# Side-chain changes in an antibody Fv against a halobacterial zinc finger protein

## The starting design

The starting design was an antibody Fv that sat against strands and adjoining loops of a small CPxCG-related zinc finger protein from Halobacteria. Its heavy chain (HC) supplied most of the interface, and its light chain (LC) mainly met one loop. All structures and binding effects described here were computed, not measured in a laboratory.

Target sequence: MANANAPDDIDWDEAARMELEPDAIHESNDGYFFDCPECGSPATIENIIEEGRCNGYLNEQVEGVDFDVENVSCSARLQLEMAYTSDPESET

Starting design: VH: QVQLVQSGAEVKKPGASVKVSCKASGYTITDFYTHWVRQAPGQRPEWMGWIFPLFDYAKYSQKFQDRVNLTRDTSASTVFMELINLRFEDTAIYYCIRDIQMDPWGQGTLVTVSS VL: EIVLTQSPLSLPVTLGQPASISCRSSQDLRRGERNNYLNWFQQRPGQSPRRLIYKASNRSSGVPDRFSGSGSGTDFTLRISRVEAEDIGVYYCMQYLEEPLTFGQGTRLEIK

Here is the predicted structure of the unmutated complex.
């Protein structure tokens, strides 16, 4: 019996998509970030790639209390998509 | 507890500058934008801009872009707002606020511009 | 820039009675037909504002359940089901769909 690989709980085909226009990206000397499309909190490129998250889930965090991810103020899951085209090589 | 504590009231003359400090406790300032809003007597709040302390990156309302500077000292968990070339119309309470959804607000700093 | 228009600007109410405050936006505050980027704040006399409602209808932690937000797009309402003496103050709506962030004029709630 084959074990299911880590199930994908997120249906990315049904996800809301936005294009990252150049003016939506904040460029600093130390990194790139933008506003989370769900809550407006910072979303760093590194955190999206590594965690799939913006920082908005930390908004309800109380010092000294264990954090429960399921009760976050921002539940967004984020993915970066890249699309490309290229010119075809010459045709005879 | 999450808290923002601001520096005390200031009285300034026209043409001077003011720098208001905002010390955060109970959270990590490099995780969030810190917004600045002012409220003149009897007026609605007016957004001035925000800083992201992680990258020392600030964005300003076009109205204030030439006169406001936002900075931070991450080791002190503190952000600063400096407003230059003060006018009588700059008399207001100035607030620092965590994040775009604006919770919590600092206690406010009254800046009075008078001759 | 997005203009928010509140009504009424002054709202005298009797203790224990309901209150409703309207906020109308010059633009639809939804992104992708999902969230409404509108918050409600309470400013008691002499205090800084306190967030009551975020994303039009979600109560902030510690806010009594007599406060509720509703509406979508351009028309929003804050309701207090039974007004208490501690509810005296000015109420603001704020949009955060786009910069500059903007507030309504405020509604001053007073007890008759």
């Amino acid at each position: 019996m084959a074990n299911a690989n880590a199930p994908d709980d997120i249906d990315w085909d049904e996800a809301a998509r936005m294009e990252l226009e150049p003016d939506a990206i904040h460029e600093s000397n130390d990194g790139y970030f933008f506003d989370c499309p769900e809550c407006g909190s910072p979303a760093t490129i590194e955190n999206i790639i590594e965690e799939g998250r913006c920082n908005g889930y930390l908004n309800e965090q109380v010092e000294g209390v264990d954090f429960d991810v399921e009760n976050v103020s921002c539940s967004a899951r984020l993915q970066l998509e890249m699309a490309y085209t290229s010119d075809p090589e010459s045709e005879t | 507890q999450v808290q923002l504590v601001q520096s005390g009231a200031e009285v300034k003359k026209p043409g001077a500058s003011v720098k208001v400090s905002c010390k955060a406790s109970g959270y990590t300032i490099t995780d969030f934008y810190t917004h600045w809003v002012r409220q003149a007597p009897g007026q609605r709040p007016e957004w001035m801009g925000w800083i992201f302390p992680l990258f020392d990156y600030a964005k300003y309302s076009q109205k204030f872009q030439d006169r406001v500077n936002l900075t931070r000292d991450t080791s002190a968990s503190t952000v600063f707002m400096e407003l230059i070339n003060l006018r009588f119309e700059d008399t207001a309470i100035y607030y620092c606020i965590r994040d775009i959804q604006m919770d919590p607000w600092g206690q406010g700093t009254l800046v009075t511009v008078s001759s | 820039e997005i203009v928010l228009t509140q009504s009424p600007l002054s709202l005298p109410v009797t203790l224990g009675q309901p209150a409703s405050i309207s906020c109308r936006s010059s633009q639809d505050l939804r992104r992708g037909e999902r969230n409404n980027y509108l918050n409600w704040f309470q400013q008691r006399p002499g205090q800084s504002p306190r967030r009551l409602i975020y994303k039009a209808s979600n109560r902030s932690s510690g806010v009594p359940d007599r406060f509720s937000g509703s509406g979508s797009g351009t028309d929003f309402t804050l309701r207090i089901s039974r007004v208490e003496a501690e509810d005296i103050g000015v109420y603001y709506c704020m949009q955060y769909l786009e910069e500059p962030l903007t507030f309504g004029q405020g509604t001053r709630l007073e007890i008759k």

Residues are numbered sequentially along each chain. An aromatic cluster of HC Y33, W50, F52, F55 and Y57 surrounded target F33, with HC Y33 also hydrogen-bonding to target D35. HC D99 and I100 met target S41 and G40, while HC D31, F32 and R98 lay along the target loop spanning N55 to N59. The LC engaged target P37 and E38 through hydrogen bonds and salt bridges.

## HC L54F

The computed result for HC L54F was essentially unaltered binding. The leucine had only grazed target T44, and the phenylalanine found no lasting contact, suggesting that extra bulk had little to rest against here. The starting design was retained.

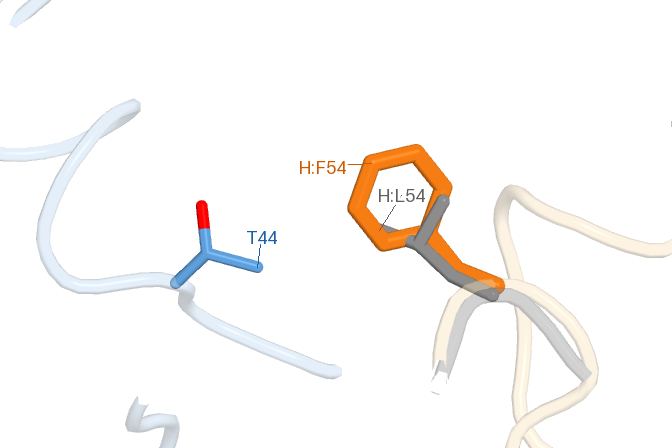
HC L54F near target T44, with the old side chain in gray, the new one in orange and the target in blue. Each close-up shows one of several predicted models, with close polar atoms joined by dashes; the text follows the consensus of the predictions, so the two can differ.

## HC D31V

With HC D31V present, the binder's hold was predicted to tighten. The aspartate had lain against target L58 and made a backbone hydrogen bond to target N55; in a shifted pose, valine packed against target N55 and G56. Removing a negative charge may have suited this acidic target, although contacts also rearranged elsewhere. This candidate became the best design so far.

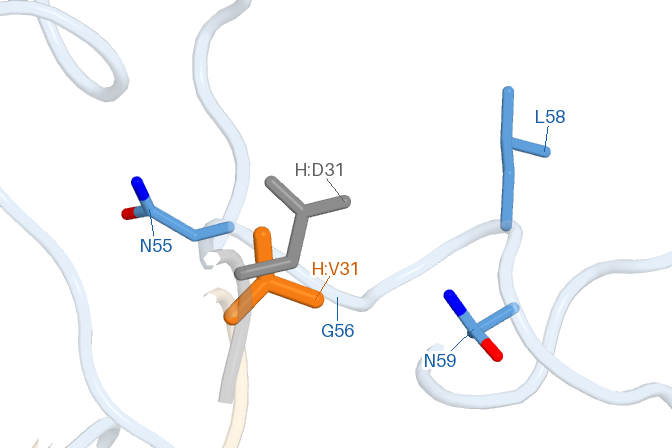
HC D31V beside target N55, G56, L58 and N59.

## HC R98K

The HC R98K candidate was modelled as engaging the target less strongly than the best design so far. The arginine no longer had a steady target contact, whereas lysine hydrogen-bonded to target N59. The contacts therefore did not explain the decline, and arginine was kept.

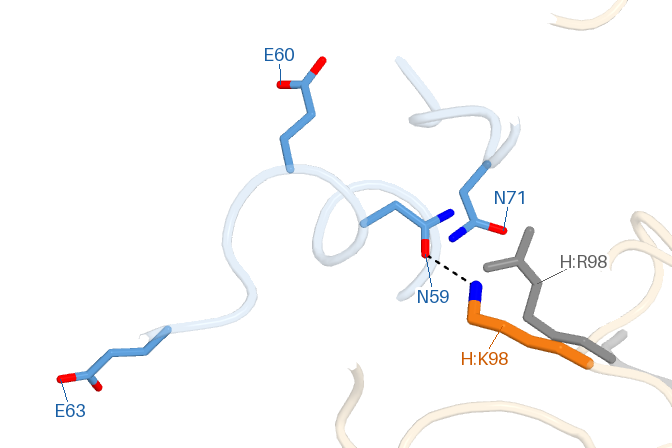
HC R98K with target N59, E60, E63 and N71.

## HC Y57V / LC Y37F

When it came to HC Y57V / LC Y37F, predicted binding stayed about where it was. The shorter valine kept target S28 and F33 but no longer reached H26 or E27. Lacking a hydroxyl, LC F37 lost the hydrogen bond to the target P37 backbone. These losses appeared tolerable together, but the candidate was not adopted.

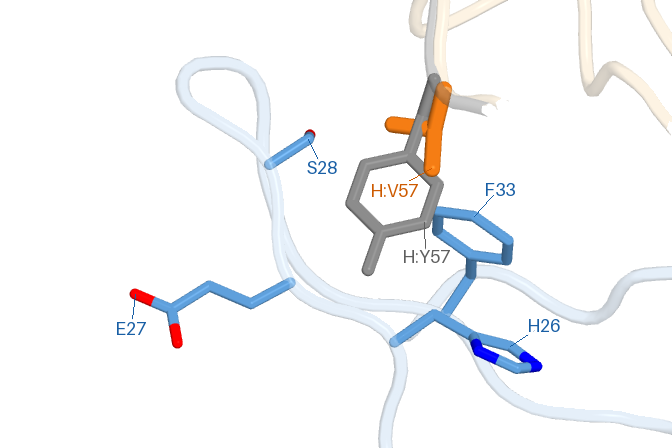
HC Y57V against target H26, E27, S28 and F33.

## HC Y27S / HC V31L / LC N35Y

By the model's reckoning, HC Y27S / HC V31L / LC N35Y gave a weaker binder. HC position 27 only brushed target N59 with either residue. Leucine lost the valine's packing against target N55 and G56, while LC Y35 still bonded to target E38 but not to the P37 backbone. Either loss could have contributed, and all three changes were dropped.

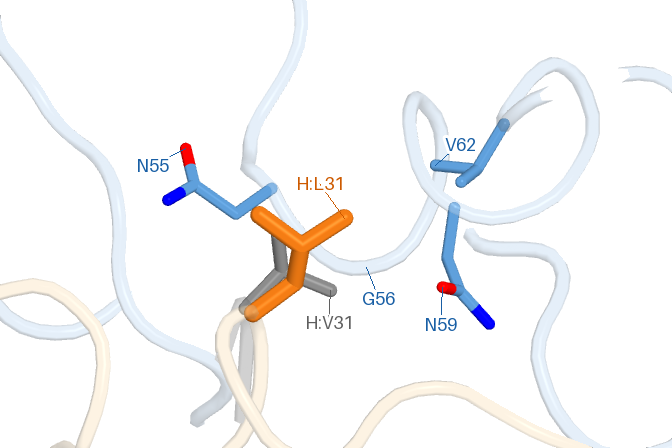
HC V31L near target N55, G56, N59 and V62.

## HC F52Y

For predicted binding, HC F52Y was harmful. Phenylalanine had packed against target F33, P42 and T44. Tyrosine kept the first two and hydrogen-bonded to target N55, but lost T44 as the pose shifted. Accommodating the hydroxyl may have cost more than its bond returned, and phenylalanine stayed.

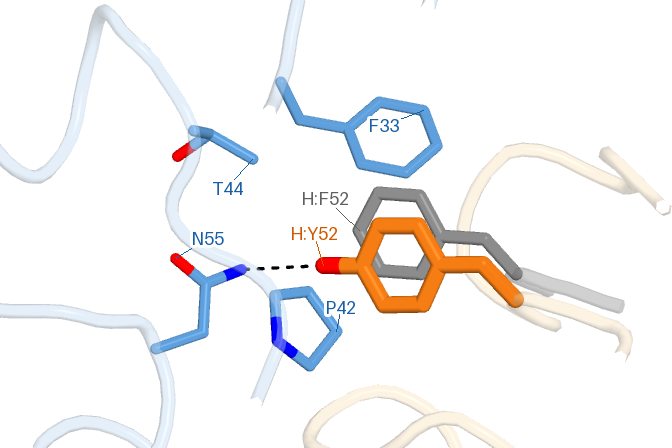
HC F52Y among target F33, P42, T44 and N55.

## HC F52T / HC R98Y / LC Y54F

Much weaker binding was computed for HC F52T / HC R98Y / LC Y54F. The candidate could not be placed reliably and was discarded. Of the replaced residues, only HC F52 had made steady target contacts, so losing its ring was a plausible cause, though not an isolated one.

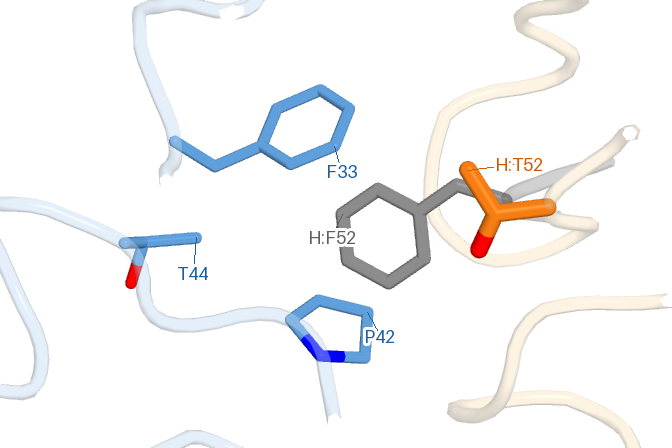
HC F52T with target F33, P42 and T44.

## HC Y33R / HC L54Y

With HC Y33R / HC L54Y in place, the hold was expected to loosen greatly. HC Y33 had combined packing around target F33 and P42 with a hydrogen bond to D35, whereas HC L54 was peripheral. Arginine could in principle pair with that aspartate, but no dependable pose emerged, perhaps because a flexible chain could not replace the ring. Neither change was kept.

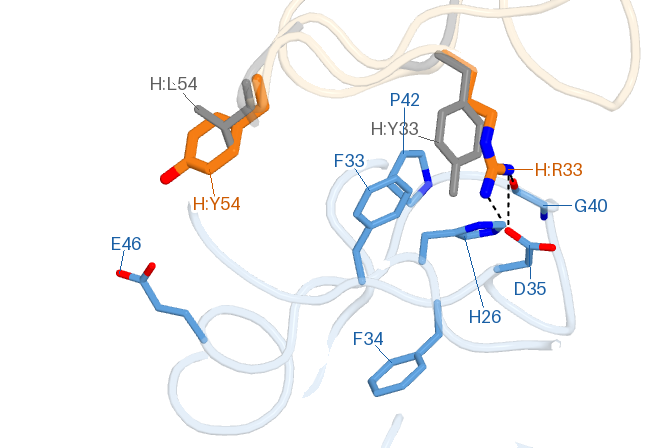
HC Y33R / HC L54Y with target residues including F33, D35 and P42.

## HC F52L / LC S60G

The HC F52L / LC S60G candidate was predicted to engage the target far less strongly than the best design so far. Its placement was too uncertain to assign contacts. Since LC S60 had no lasting target partner, suspicion fell on the loss of the HC F52 ring. Both changes were set aside.

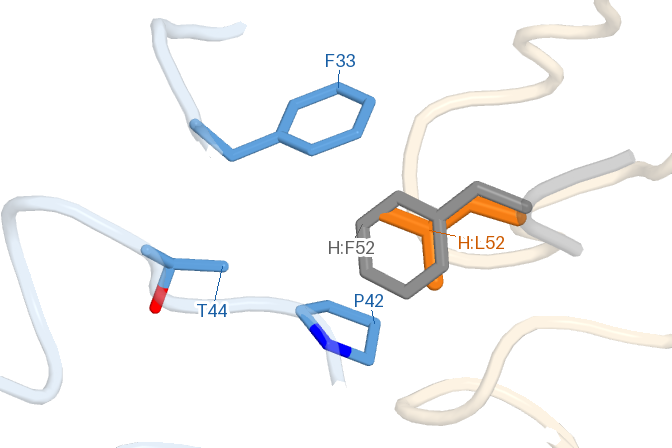
HC F52L with target F33, P42 and T44.

## HC I100T / HC Q101K / LC Y37F

As for HC I100T / HC Q101K / LC Y37F, modelled binding improved. Where isoleucine had rested against target G40, threonine hydrogen-bonded to its backbone, a natural partner for a small hydroxyl-bearing residue. HC K101 packed against target C39 instead of bonding to its backbone, and LC F37 exchanged a bond to target P37 for packing against E38. No single change could be credited, and all three entered the new best design so far.

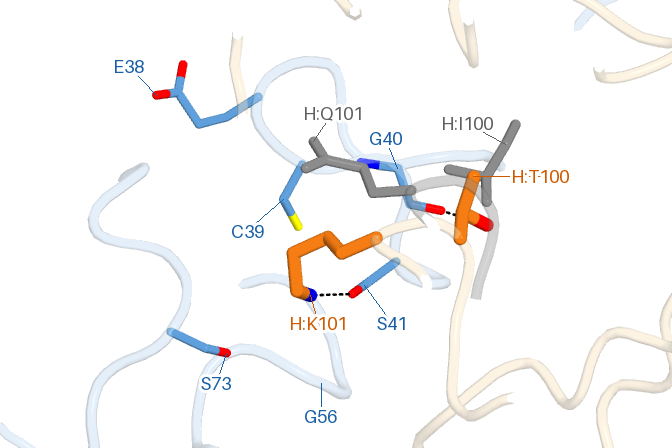
HC I100T / HC Q101K near target E38, C39, G40 and S41.

## HC Y33M

The model judged the HC Y33M candidate a far weaker binder. Tyrosine had packed against target F33, D35 and P42 and hydrogen-bonded to D35; methionine yielded no trustworthy pose. Hydrophobic bulk alone thus seemed insufficient, although the roles of ring and hydroxyl were not separated. Tyrosine was retained.

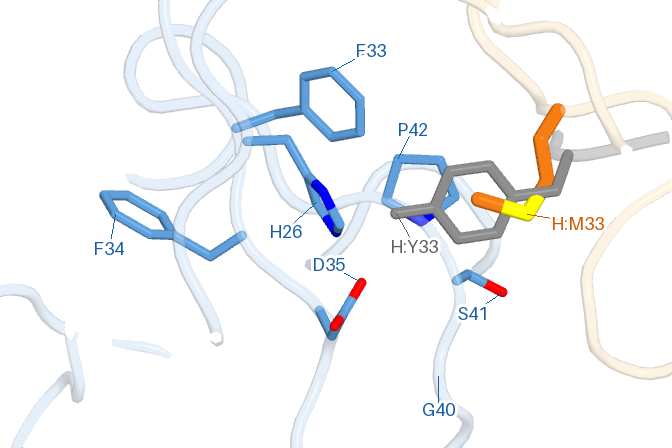
HC Y33M with target F33, D35, S41 and P42.

## HC F52L

For computed binding, HC F52L alone was severely harmful. Leucine still touched target F33 and P42 but, like tyrosine earlier, lost T44. This suggested that the site favored a flat, nonpolar ring spanning all three, and the change was rejected.

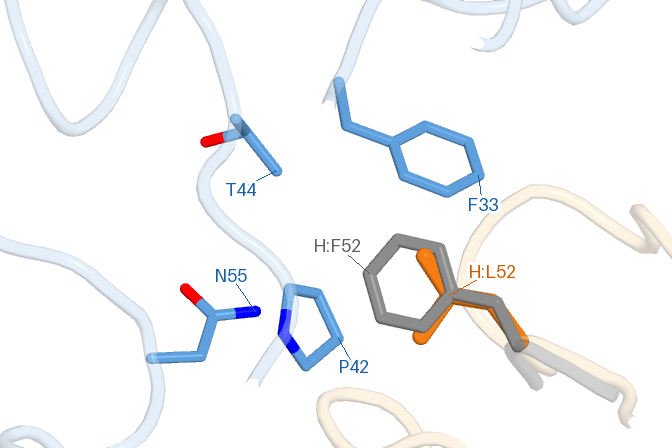
HC F52L among target F33, P42, T44 and N55.

## HC G26L / HC Y57N / HC D99S

The calculation for HC G26L / HC Y57N / HC D99S gave far weaker binding. In a shifted pose, HC L26 gained packing against target V65, but HC N57 lost target H26 and E27. HC S99 lacked the aspartate's hydrogen bond to target S41, and neighboring HC T100 lost its bond to target G40. Because valine at HC position 57 had shed the same contacts without evident cost, the missing bonds were the likelier, though unproven, cause. The candidate was discarded.

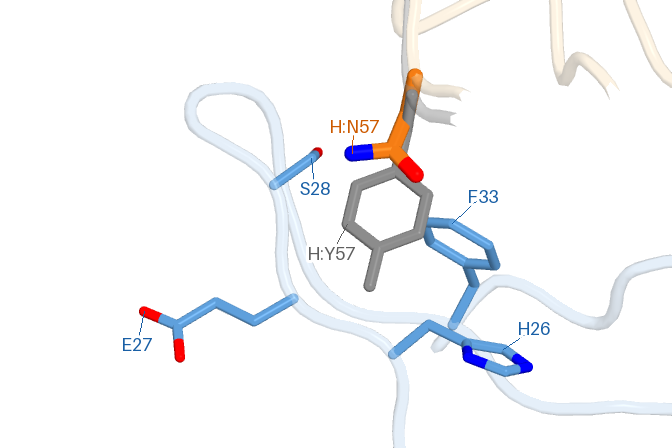
HC Y57N against target H26, E27, S28 and F33.

## HC V31N / HC K101Q

Given HC V31N / HC K101Q, the hold was predicted to tighten. Asparagine kept contact with target N55 but gave up the valine's contacts with G56 and Q61. The restored glutamine packed against target C39, as lysine had. An uncharged amide may have suited the polar neighborhood of target N55, but the contacts did not explain the gain. This candidate became the best design so far.

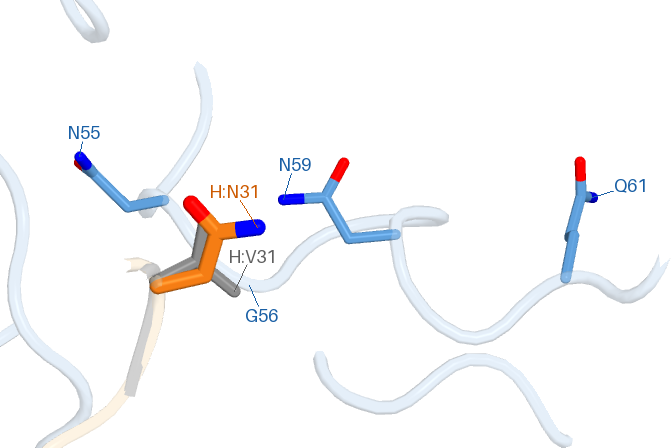
HC V31N beside target N55, G56, N59 and Q61.

## HC Y33M / HC F55S / HC Y57N

In the model, the HC Y33M / HC F55S / HC Y57N candidate engaged the target far less strongly. It removed three rings from around target F33, including HC F55, which had also covered target S28, D30, G31 and T44. No reliable pose remained, and it was dropped. HC Y33M had been very damaging alone, so the cost of the other changes was unresolved.

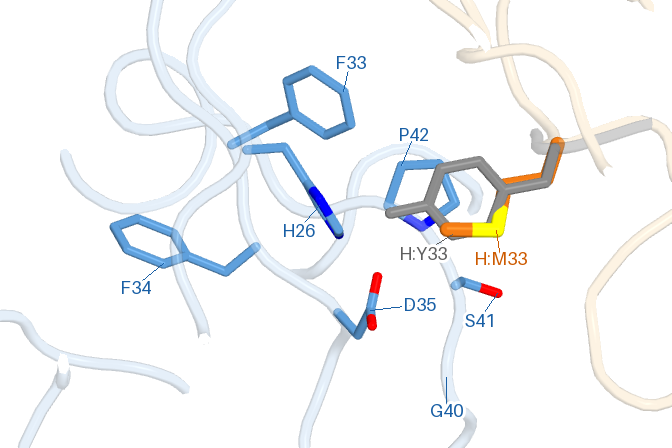
HC Y33M, laid onto the earlier design's pose, with target F33, D35 and P42.

## HC W50F / HC F52Y

In the case of HC W50F / HC F52Y, predicted binding worsened. The smaller HC F50 kept target H26 but lost F33, while HC Y52 again traded target T44 for a hydrogen bond to N55. New bonds from HC N31 and Y57 apparently did not offset the reduced packing, and neither change was adopted.

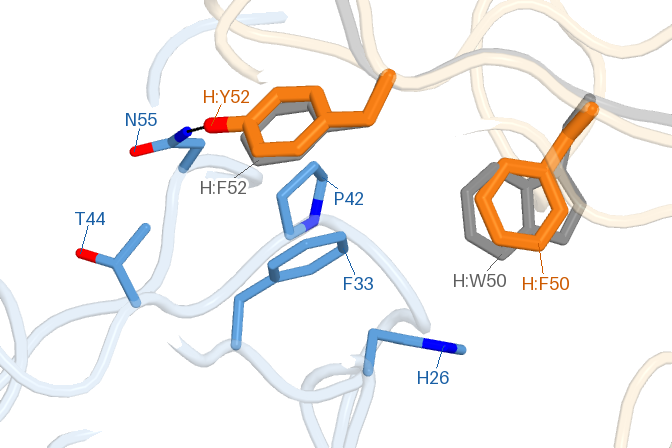
HC W50F / HC F52Y among target H26, F33, P42, T44 and N55.

## The resulting design

The best design overall came from the HC V31N / HC K101Q candidate and differed from the start by HC D31N / HC I100T / LC Y37F. It was predicted to bind far better than the starting design, with moderate confidence in the modelled interface.

Final design: VH: QVQLVQSGAEVKKPGASVKVSCKASGYTITNFYTHWVRQAPGQRPEWMGWIFPLFDYAKYSQKFQDRVNLTRDTSASTVFMELINLRFEDTAIYYCIRDTQMDPWGQGTLVTVSS VL: EIVLTQSPLSLPVTLGQPASISCRSSQDLRRGERNNFLNWFQQRPGQSPRRLIYKASNRSSGVPDRFSGSGSGTDFTLRISRVEAEDIGVYYCMQYLEEPLTFGQGTRLEIK

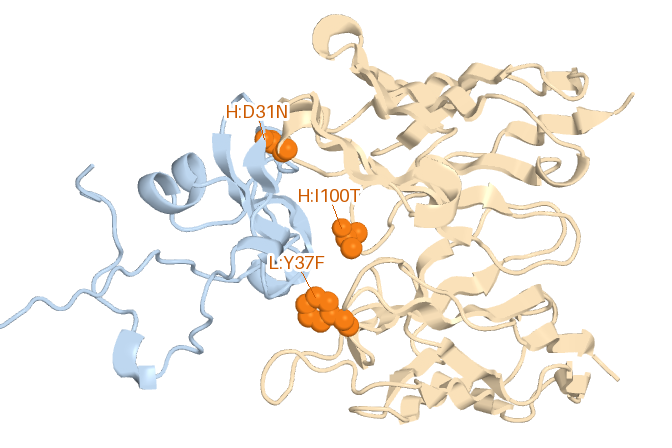
The whole final complex, with the target in pale blue, the binder in pale orange and the side chains that differ from the start as orange spheres.

## What the target wanted from a binder

The predictions favored an intact aromatic cluster around target F33 and P42. The clearest preferences were phenylalanine at HC position 52, reaching target T44, and tyrosine at HC position 33, bonding to target D35. HC W50 and F55 also contributed packing but were never changed alone, while HC position 57 seemed more forgiving.

Around this core, the favored design placed hydrogen-bonding side chains, HC D99 and T100, against target S41 and G40, and held target E38 with LC N35 and K55. HC position 31 did best with a compact, uncharged residue. HC T100 and LC F37 were supported only as part of a combination.

The predictions argued against replacing the central rings with smaller or flexible side chains, and against treating an added hydrogen bond as a gain in itself: HC F52Y and HC R98K each made one, yet each weakened computed binding.